Client: The target is an RloB family protein from Lactobacillaceae: MARVKKERPLKKLIAIFVEGPTEKEYFEQLKQQKNLGGATAVRIDTLSGSGDYVDKAEKQIKSSPLFRKRNVTQKVLVYDANHASEKVLQSLFEKARRKGYDVAFSNVSFEVWLLAHFQVMTDKVISEERLVKLLSNHLNEGYGKGNPNHIAKILKGLESAHINTVTINDISFQRQATSVGKIIEGLL

The starting design is a 65-residue minibinder: MSELEKAIEAIKGGEMKLFEDEDGNEFLAVRAKNSPEPKGVEVKDDDEYIEALEEFAEMLEEAEQ

Structure prediction before any mutation:
């Protein structure tokens, strides 16, 4: 028998924009694992096509009746240093700040954050190719971008990832760094 | 009519509300402006909540045009 216990405030809406299948799968599984169904609902959209990353996110927001009628309380861009020159990155960050986006940024790539689930990370830059090899070693098979089983194994180490990135949990265009962990803490 | 159905029927035009029943189930409900009937659905996770929210926001937007 369904009885109304209480009218509740509408949930806070968080929008996360990603560029690839790896980030998409990671945040979708994180969302399920942490189930925010109480006060917060999270939407994860993949941005594709040409053009400025912030402009693509703004276009996606403007095309949605949801975003036009309800306030998105937090907007997040997930972005890697290896996708652009430093000049482009600086421009992206200034526009992101002006438009009210938080940036979950990794130098050189999101795989820095993923590798942190298995090992301590330092500010010494590791190439994307080597990051993939190190991930493959920990997984005992070739790392597959966007592979759901790999992401599930990686997420078992989430608490370790926060510890393993404590010295690099910032934004840097020159050093190995990732702000993904800090952004995740603010979502939960 | 259940208490949930009564609460949904009481929603005014242009309003969207979230309800929780005694078992903890969540329901999103809306009444478009000038609509004789509200619409309500159970939402079991974030994806269902967001999907319903998008649909209901579109209904409200269309009714205002």
């Amino acid at each position: 028998m369904a009885r109304v216990k209480k009218e509740r405030p509408l949930k806070k809406l968080i929008a996360i924009f990603v560029e690839g299948p790896t980030e998409k799968e990671y945040f979708e599984q994180l969302k399920q694992q942490k189930n925010l169904g109480g006060a917060t609902a999270v939407r994860i959209d993949t941005l594709s096509g040409s053009g400025d990353y912030v402009d693509k996110a703004e276009k996606q927001i403007k095309s949605s009746p949801l975003f036009r009628k309800r306030n998105v309380t937090q907007k997040v861009l997930v972005y890697d240093a290896n996708h652009a020159s430093e000049k482009v990155l600086q421009s992206l960050f200034e526009k992101a700040r002006r438009k009210g986006y938080d940036v979950a940024f990794s130098n050189v790539s999101f795989e820095v954050w993923l590798l942190a689930h298995f090992q301590v990370m330092t500010d010494k830059v590791i190439s994307e190719e080597r990051l993939v090899k190190l991930l493959s070693n920990h997984l005992n098979e070739g790392y597959g971008k966007g592979n759901p089983n790999h992401i599930a194994k990686i997420l078992k180490g989430l608490e370790s990832a926060h510890i393993n990135t404590v010295t690099i949990n910032d934004i840097s265009f020159q050093r190995q760094a990732t702000s993904v962990g800090k952004i995740i803490e603010g979502l939960l | 009519m259940s208490e949930l159905e009564k609460a949904i029927e009481a929603i005014k035009g242009g309003e969207m509300k979230l309800f929780e029943d005694e078992d903890g189930n969540e329901f999103l409900a809306v009444r478009a402006k000038n609509s004789p009937e509200p619409k309500g659905v159970e939402v079991k996770d974030d994806d269902e909540y967001i999907e319903a929210l998008e649909e209901f926001a579109e209904m409200l937007e269309e009714a205002e045009q």

Where do they meet?

Consultant: The binder's first strand runs along the target's Lys6 to Arg8, while its second helix lies against target Lys11, Ala41 to Arg43 and the loop around Leu66. The site is rich in positive charge, with some hydrophobic patches. Structures and outcomes alike come from computation, not from an assay.

Client: Each step mutates the parent, the best binder so far. What does p.Asp46Gly/p.Ala57Val do to affinity?

Consultant: Nothing meaningful is predicted, so the parent stays. Both sit in the second helix. Asp46 touches target Lys31 and Ala41 and hydrogen-bonds to the Val42 backbone; glycine makes no lasting contact. Val57 keeps alanine's contact with target Pro65 but loses Lys69. Those lost contacts seem dispensable, unless the mutations offset each other.

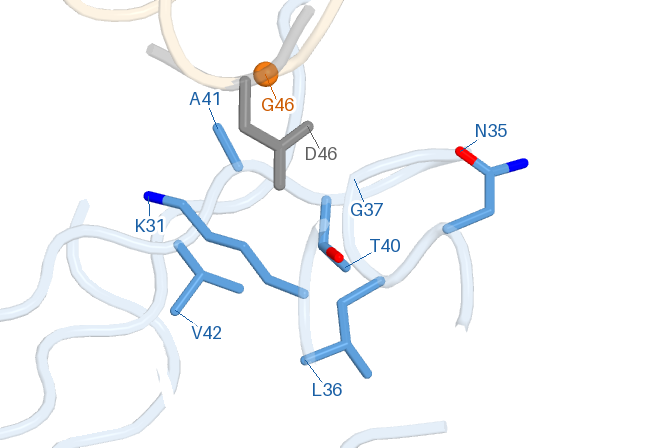
Position 46 in p.Asp46Gly near target Lys31, Ala41 and Val42, with the old side chain gray, the new orange and target residues blue. Only one of the repeated predictions is pictured each time, with dashes for its possible hydrogen bonds; only those that persist from model to model count as bonds in the text.

Client: Should p.Tyr49Leu go into the affinity-maturation round?

Consultant: No; it is predicted to undermine binding severely. Tyr49, in the second helix, rests against target Lys11 and Ala41 and hydrogen-bonds to the Lys11 backbone. With leucine, no reliable binding arrangement emerges. Leucine has neither the ring nor the hydroxyl, and either could matter.

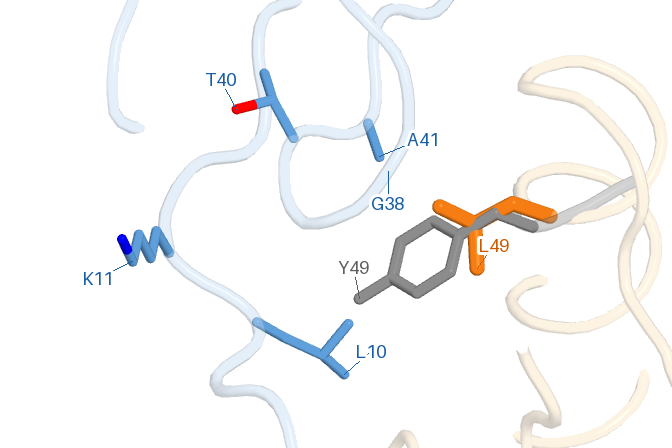
The p.Tyr49Leu site with target Lys11 and Ala41.

Client: Any binding penalty from p.Leu18Gln/p.Glu54Ile?

Consultant: Yes, a predicted penalty. In the first strand, Gln18 keeps leucine's backbone bond and packing with target Arg8 but loses Lys11. In the second helix, Ile54 still touches target Leu66 but cannot make glutamate's salt bridge to Arg43. Target Lys11 also switches its salt bridge from binder Glu26 to Asp46. Either mutation could be responsible.

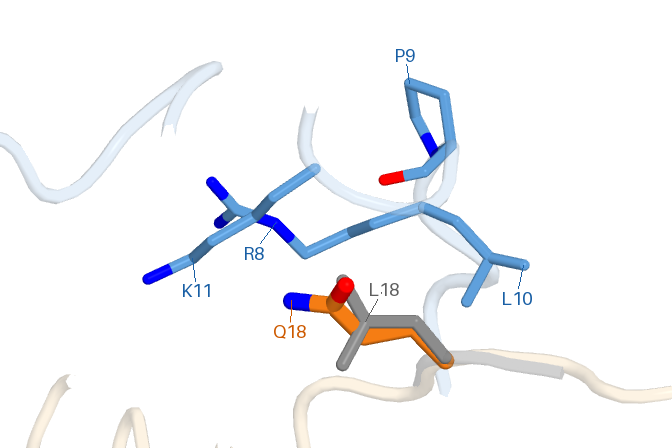
The p.Leu18Gln site with target Arg8 to Lys11.

Client: Would p.Glu26Thr/p.Ile50Phe be a gain or a loss?

Consultant: A predicted loss. Thr26, in the second strand, gives up the salt bridge to target Lys11, which pairs with binder Asp46 instead and loses touch with Leu18. In the second helix, Phe50 adds target Leu13 and Leu66 to isoleucine's contacts with Ala41, Val42 and Arg43. The wider contact brings no net benefit in this pair.

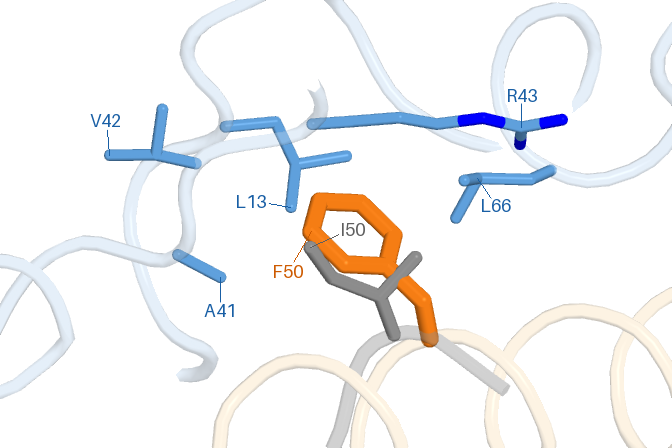
The p.Ile50Phe site with target Leu13, Ala41 to Arg43, and Leu66.

Client: Is p.Ile50Asp an improvement over the parent?

Consultant: No, it is a large step backward in the predictions, with no dependable placement on the target. Isoleucine covers target Ala41, Val42 and Arg43. Burying a carboxylate against that partly nonpolar surface is probably costly, even beside an arginine.

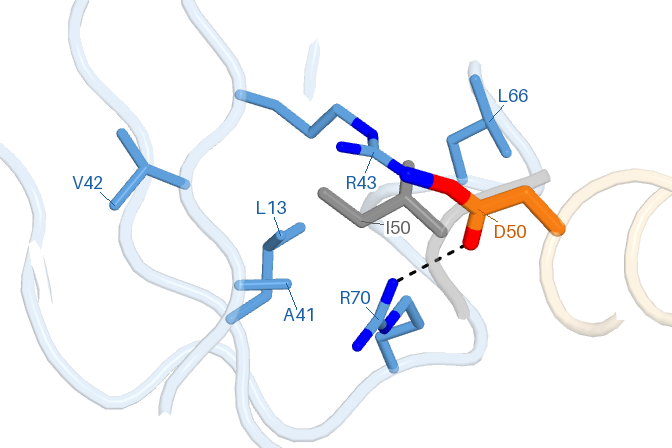
The p.Ile50Asp site with target Ala41, Val42 and Arg43.

Client: What does p.Lys17Glu/p.Glu20Lys do to affinity?

Consultant: It lowers predicted affinity sharply and leaves the complex uncertain. In the parent's first strand, Lys17 forms a salt bridge with target Glu7, and Glu20 with target Arg8. The swap preserves net charge but would put like charges together at both spots, suggesting that charge placement matters.

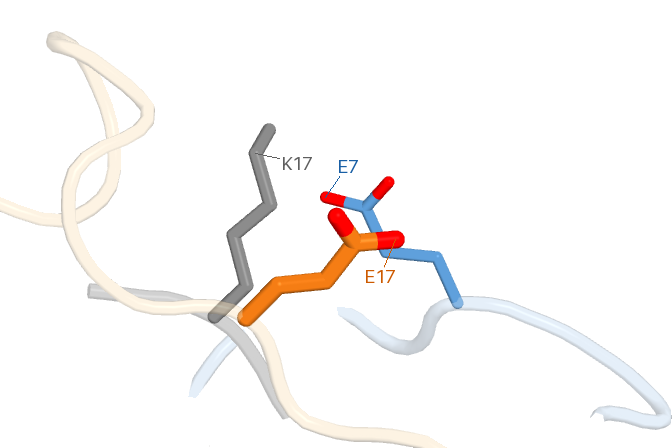
The p.Lys17Glu site with target Glu7, the variant overlaid on the parent's pose.

Client: Should p.Asp46Pro/p.Leu60Ile go into the maturation round?

Consultant: No; computed binding is far weaker, with no trustworthy pose. Asp46's contacts seemed dispensable earlier, and Leu60 only grazes target Lys69, so contacts explain little. Proline constrains the backbone and isoleucine suits helices less than leucine does, so either might disturb the second helix.

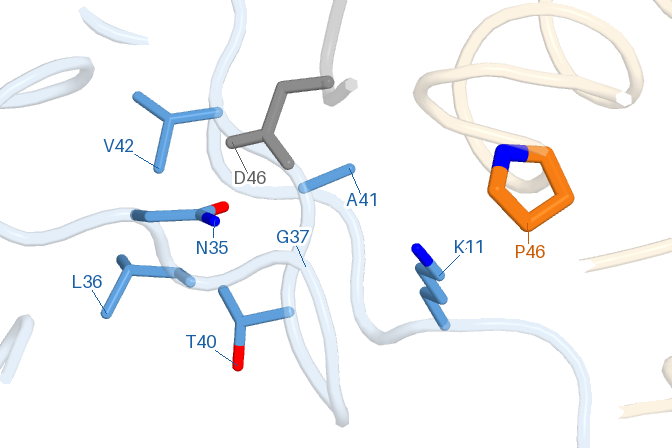
The p.Asp46Pro site with target Thr40 to Val42, the variant overlaid on the parent's pose.

Client: Any binding penalty from p.Leu53Met?

Consultant: None; it is a predicted bonus, and this becomes the parent. Both side chains reach from the second helix to target Leu66, while binder Glu61 stops packing against Lys69. Flexible methionine may fit the hydrophobic surface better, but the contacts don't establish why.

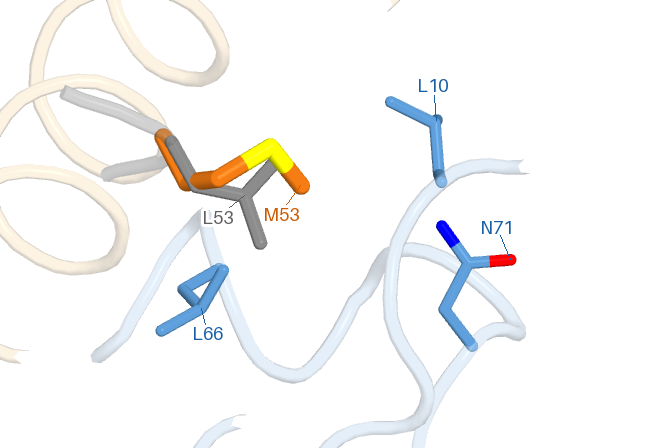
The p.Leu53Met site with target Leu10 and Leu66.

Client: Would p.Glu3Val/p.Ala57Tyr be a gain or a loss?

Consultant: A predicted gain, and both carry forward. In the first helix, Val3 keeps glutamate's contact with target Val4 but drops Arg3. Tyr57 keeps target Lys69 and trades Pro65 for Leu66 and Arg70. Binder Met53 now also reaches Leu10, and Glu61 shifts from Pro65 to Lys69. The ring may cover the loop better, though neither mutation is isolated.

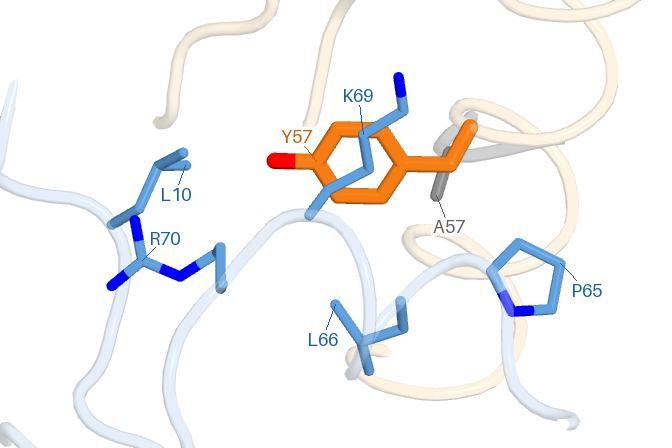
The p.Ala57Tyr site with target Pro65, Leu66, Lys69 and Arg70.

Client: Is p.Glu20Ile/p.Leu28Ile an improvement over the parent?

Consultant: No, predicted binding is weaker. Ile20 retains the backbone bond to target Lys6 and the packing on Arg8, but loses the salt bridge. Position 28, in the second strand, only brushes target Leu10 either way. The missing charge is the likelier cause.

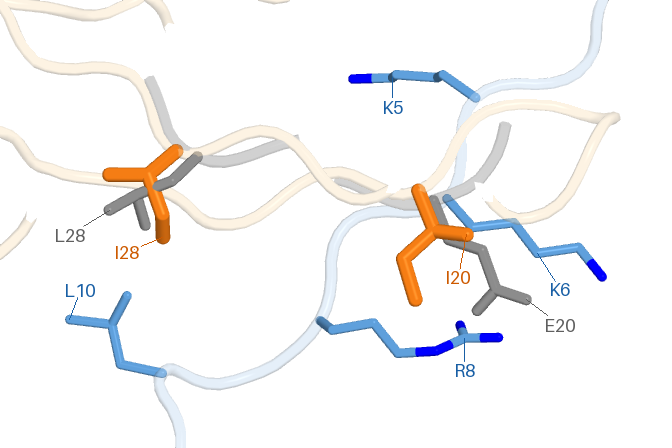
The p.Glu20Ile/p.Leu28Ile sites with target Lys6, Arg8 and Leu10.

Client: What does p.Leu18Gln do to affinity on its own?

Consultant: It lowers predicted affinity greatly, and no convincing pose remains. Leu18 lies against target Arg8 and Lys11, whose long stems probably suit a nonpolar partner better than an amide. That implicates Gln18 in the earlier paired loss, although the parent has since changed.

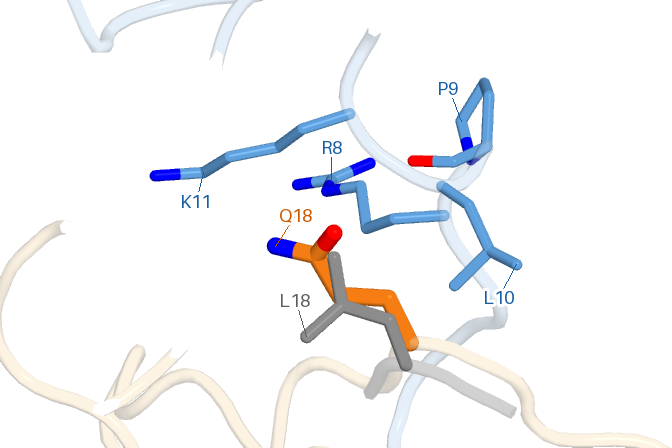
The p.Leu18Gln site with target Arg8, Leu10 and Lys11.

Client: Should p.Glu20Ile/p.Glu61Ala go into the maturation round?

Consultant: No; predicted binding falls steeply. Ile20 loses the salt bridge to target Arg8, despite adding a backbone bond to Lys5 and packing on Lys6. Ala61, in the second helix, loses the bridge to Arg68 and contact with Lys69. The target's N-terminal stretch also rearranges: its Glu7 gains a bridge to binder Arg31, while its Arg8 loses one to Glu26. The new contacts apparently cannot compensate.

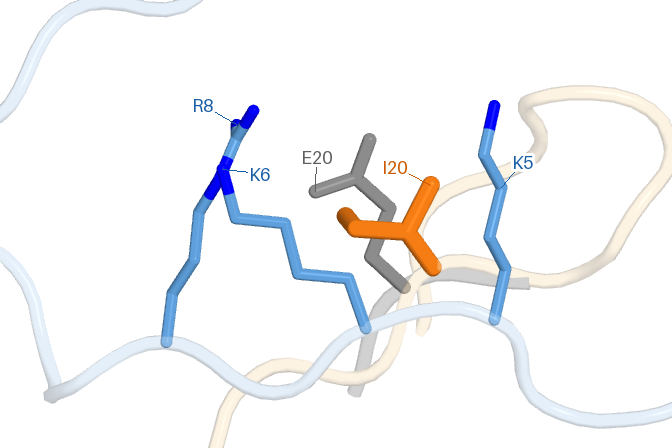
The p.Glu20Ile site with target Lys5, Lys6 and Arg8.

Client: Any binding penalty from p.Glu26Arg?

Consultant: Yes, a heavy predicted penalty, with no credible docking. In this parent, Glu26 forms salt bridges with both target Arg8 and Lys11. Arginine would replace that attraction with repulsion.

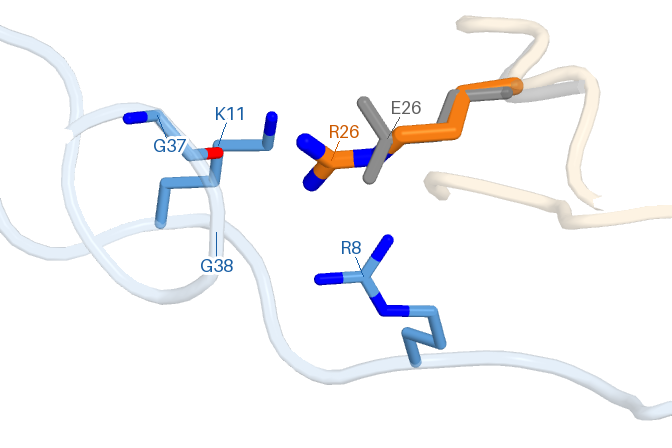
The p.Glu26Arg site with target Arg8 and Lys11, the variant overlaid on the parent's pose.

Client: Would p.Ile50Val be a gain or a loss?

Consultant: A predicted loss. Valine keeps target Arg43 and picks up Leu66, but loses Ala41. Being one carbon smaller, it probably fills this spot less well.

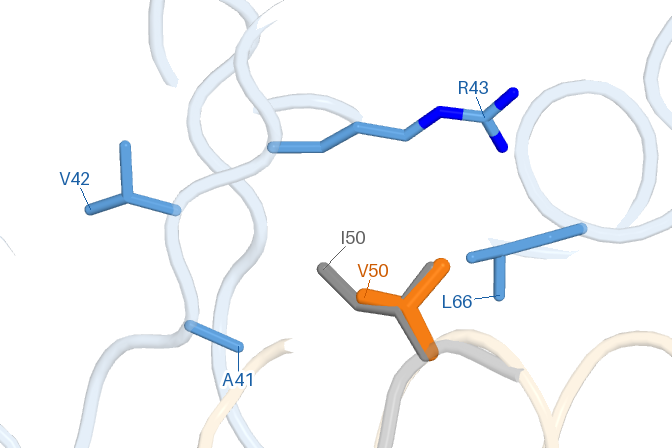
The p.Ile50Val site with target Ala41, Arg43 and Leu66.

Client: Is p.Met16Ile/p.Tyr57Glu an improvement over the parent?

Consultant: Yes, a predicted improvement, and both are kept. Glu57 turns tyrosine's packing on target Arg70 into a salt bridge, keeps Leu66 and exchanges Lys69 for Pro65. In the first strand, Ile16 skims target Leu10, as methionine does, and now Arg70 too. The new charge pair is a plausible cause, but the two mutations aren't separated.

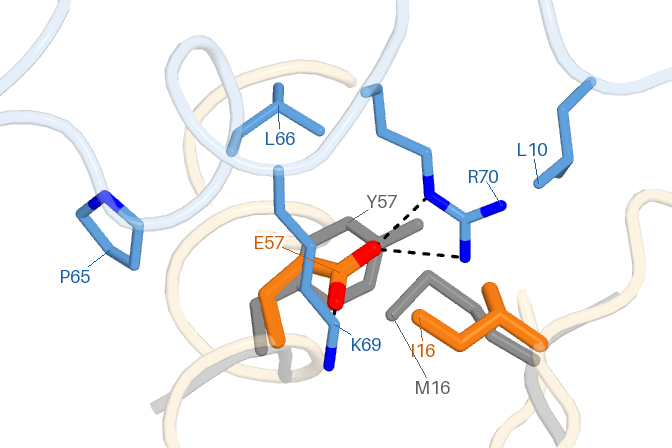
The p.Met16Ile/p.Tyr57Glu sites with target Leu10, Pro65, Leu66 and Arg70.

Client: Which design comes out best overall?

Consultant: That one, which is p.Glu3Val/p.Met16Ile/p.Leu53Met/p.Ala57Glu relative to the start. Its modelled interface is confident, and its predicted binding is far better than the starting design's.

Its sequence is: MSVLEKAIEAIKGGEIKLFEDEDGNEFLAVRAKNSPEPKGVEVKDDDEYIEAMEEFEEMLEEAEQ

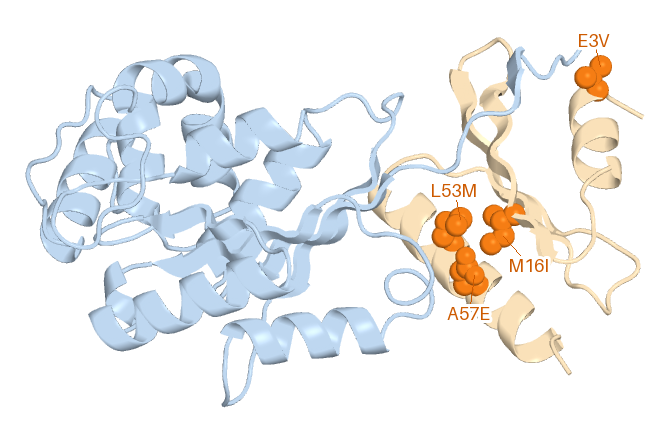
The final complex, with the target pale blue, the binder pale orange and side chains that differ from the start as orange spheres.

Client: So what does this target want from a binder?

Consultant: The predictions favor a strand paired with the target's N-terminal backbone, beside a helix with well-fitted hydrophobic side chains. Single mutations support binder Leu18 against target Arg8 and Lys11, Tyr49 at Lys11, Ile50 over Ala41 and Arg43, and Met53 against Leu66.

Around these, they favor matched charges, most clearly binder Glu26 between target Arg8 and Lys11. Paired mutations give less direct support to binder Lys17 facing Glu7, and to glutamates at 20, 54, 57 and 61 facing Arg8, Arg43, Arg70 and Arg68, respectively.

They argue against reversing or removing those charges, putting polar residues at binder positions 18 or 50, shrinking Tyr49 or Ile50, and possibly placing proline at 46.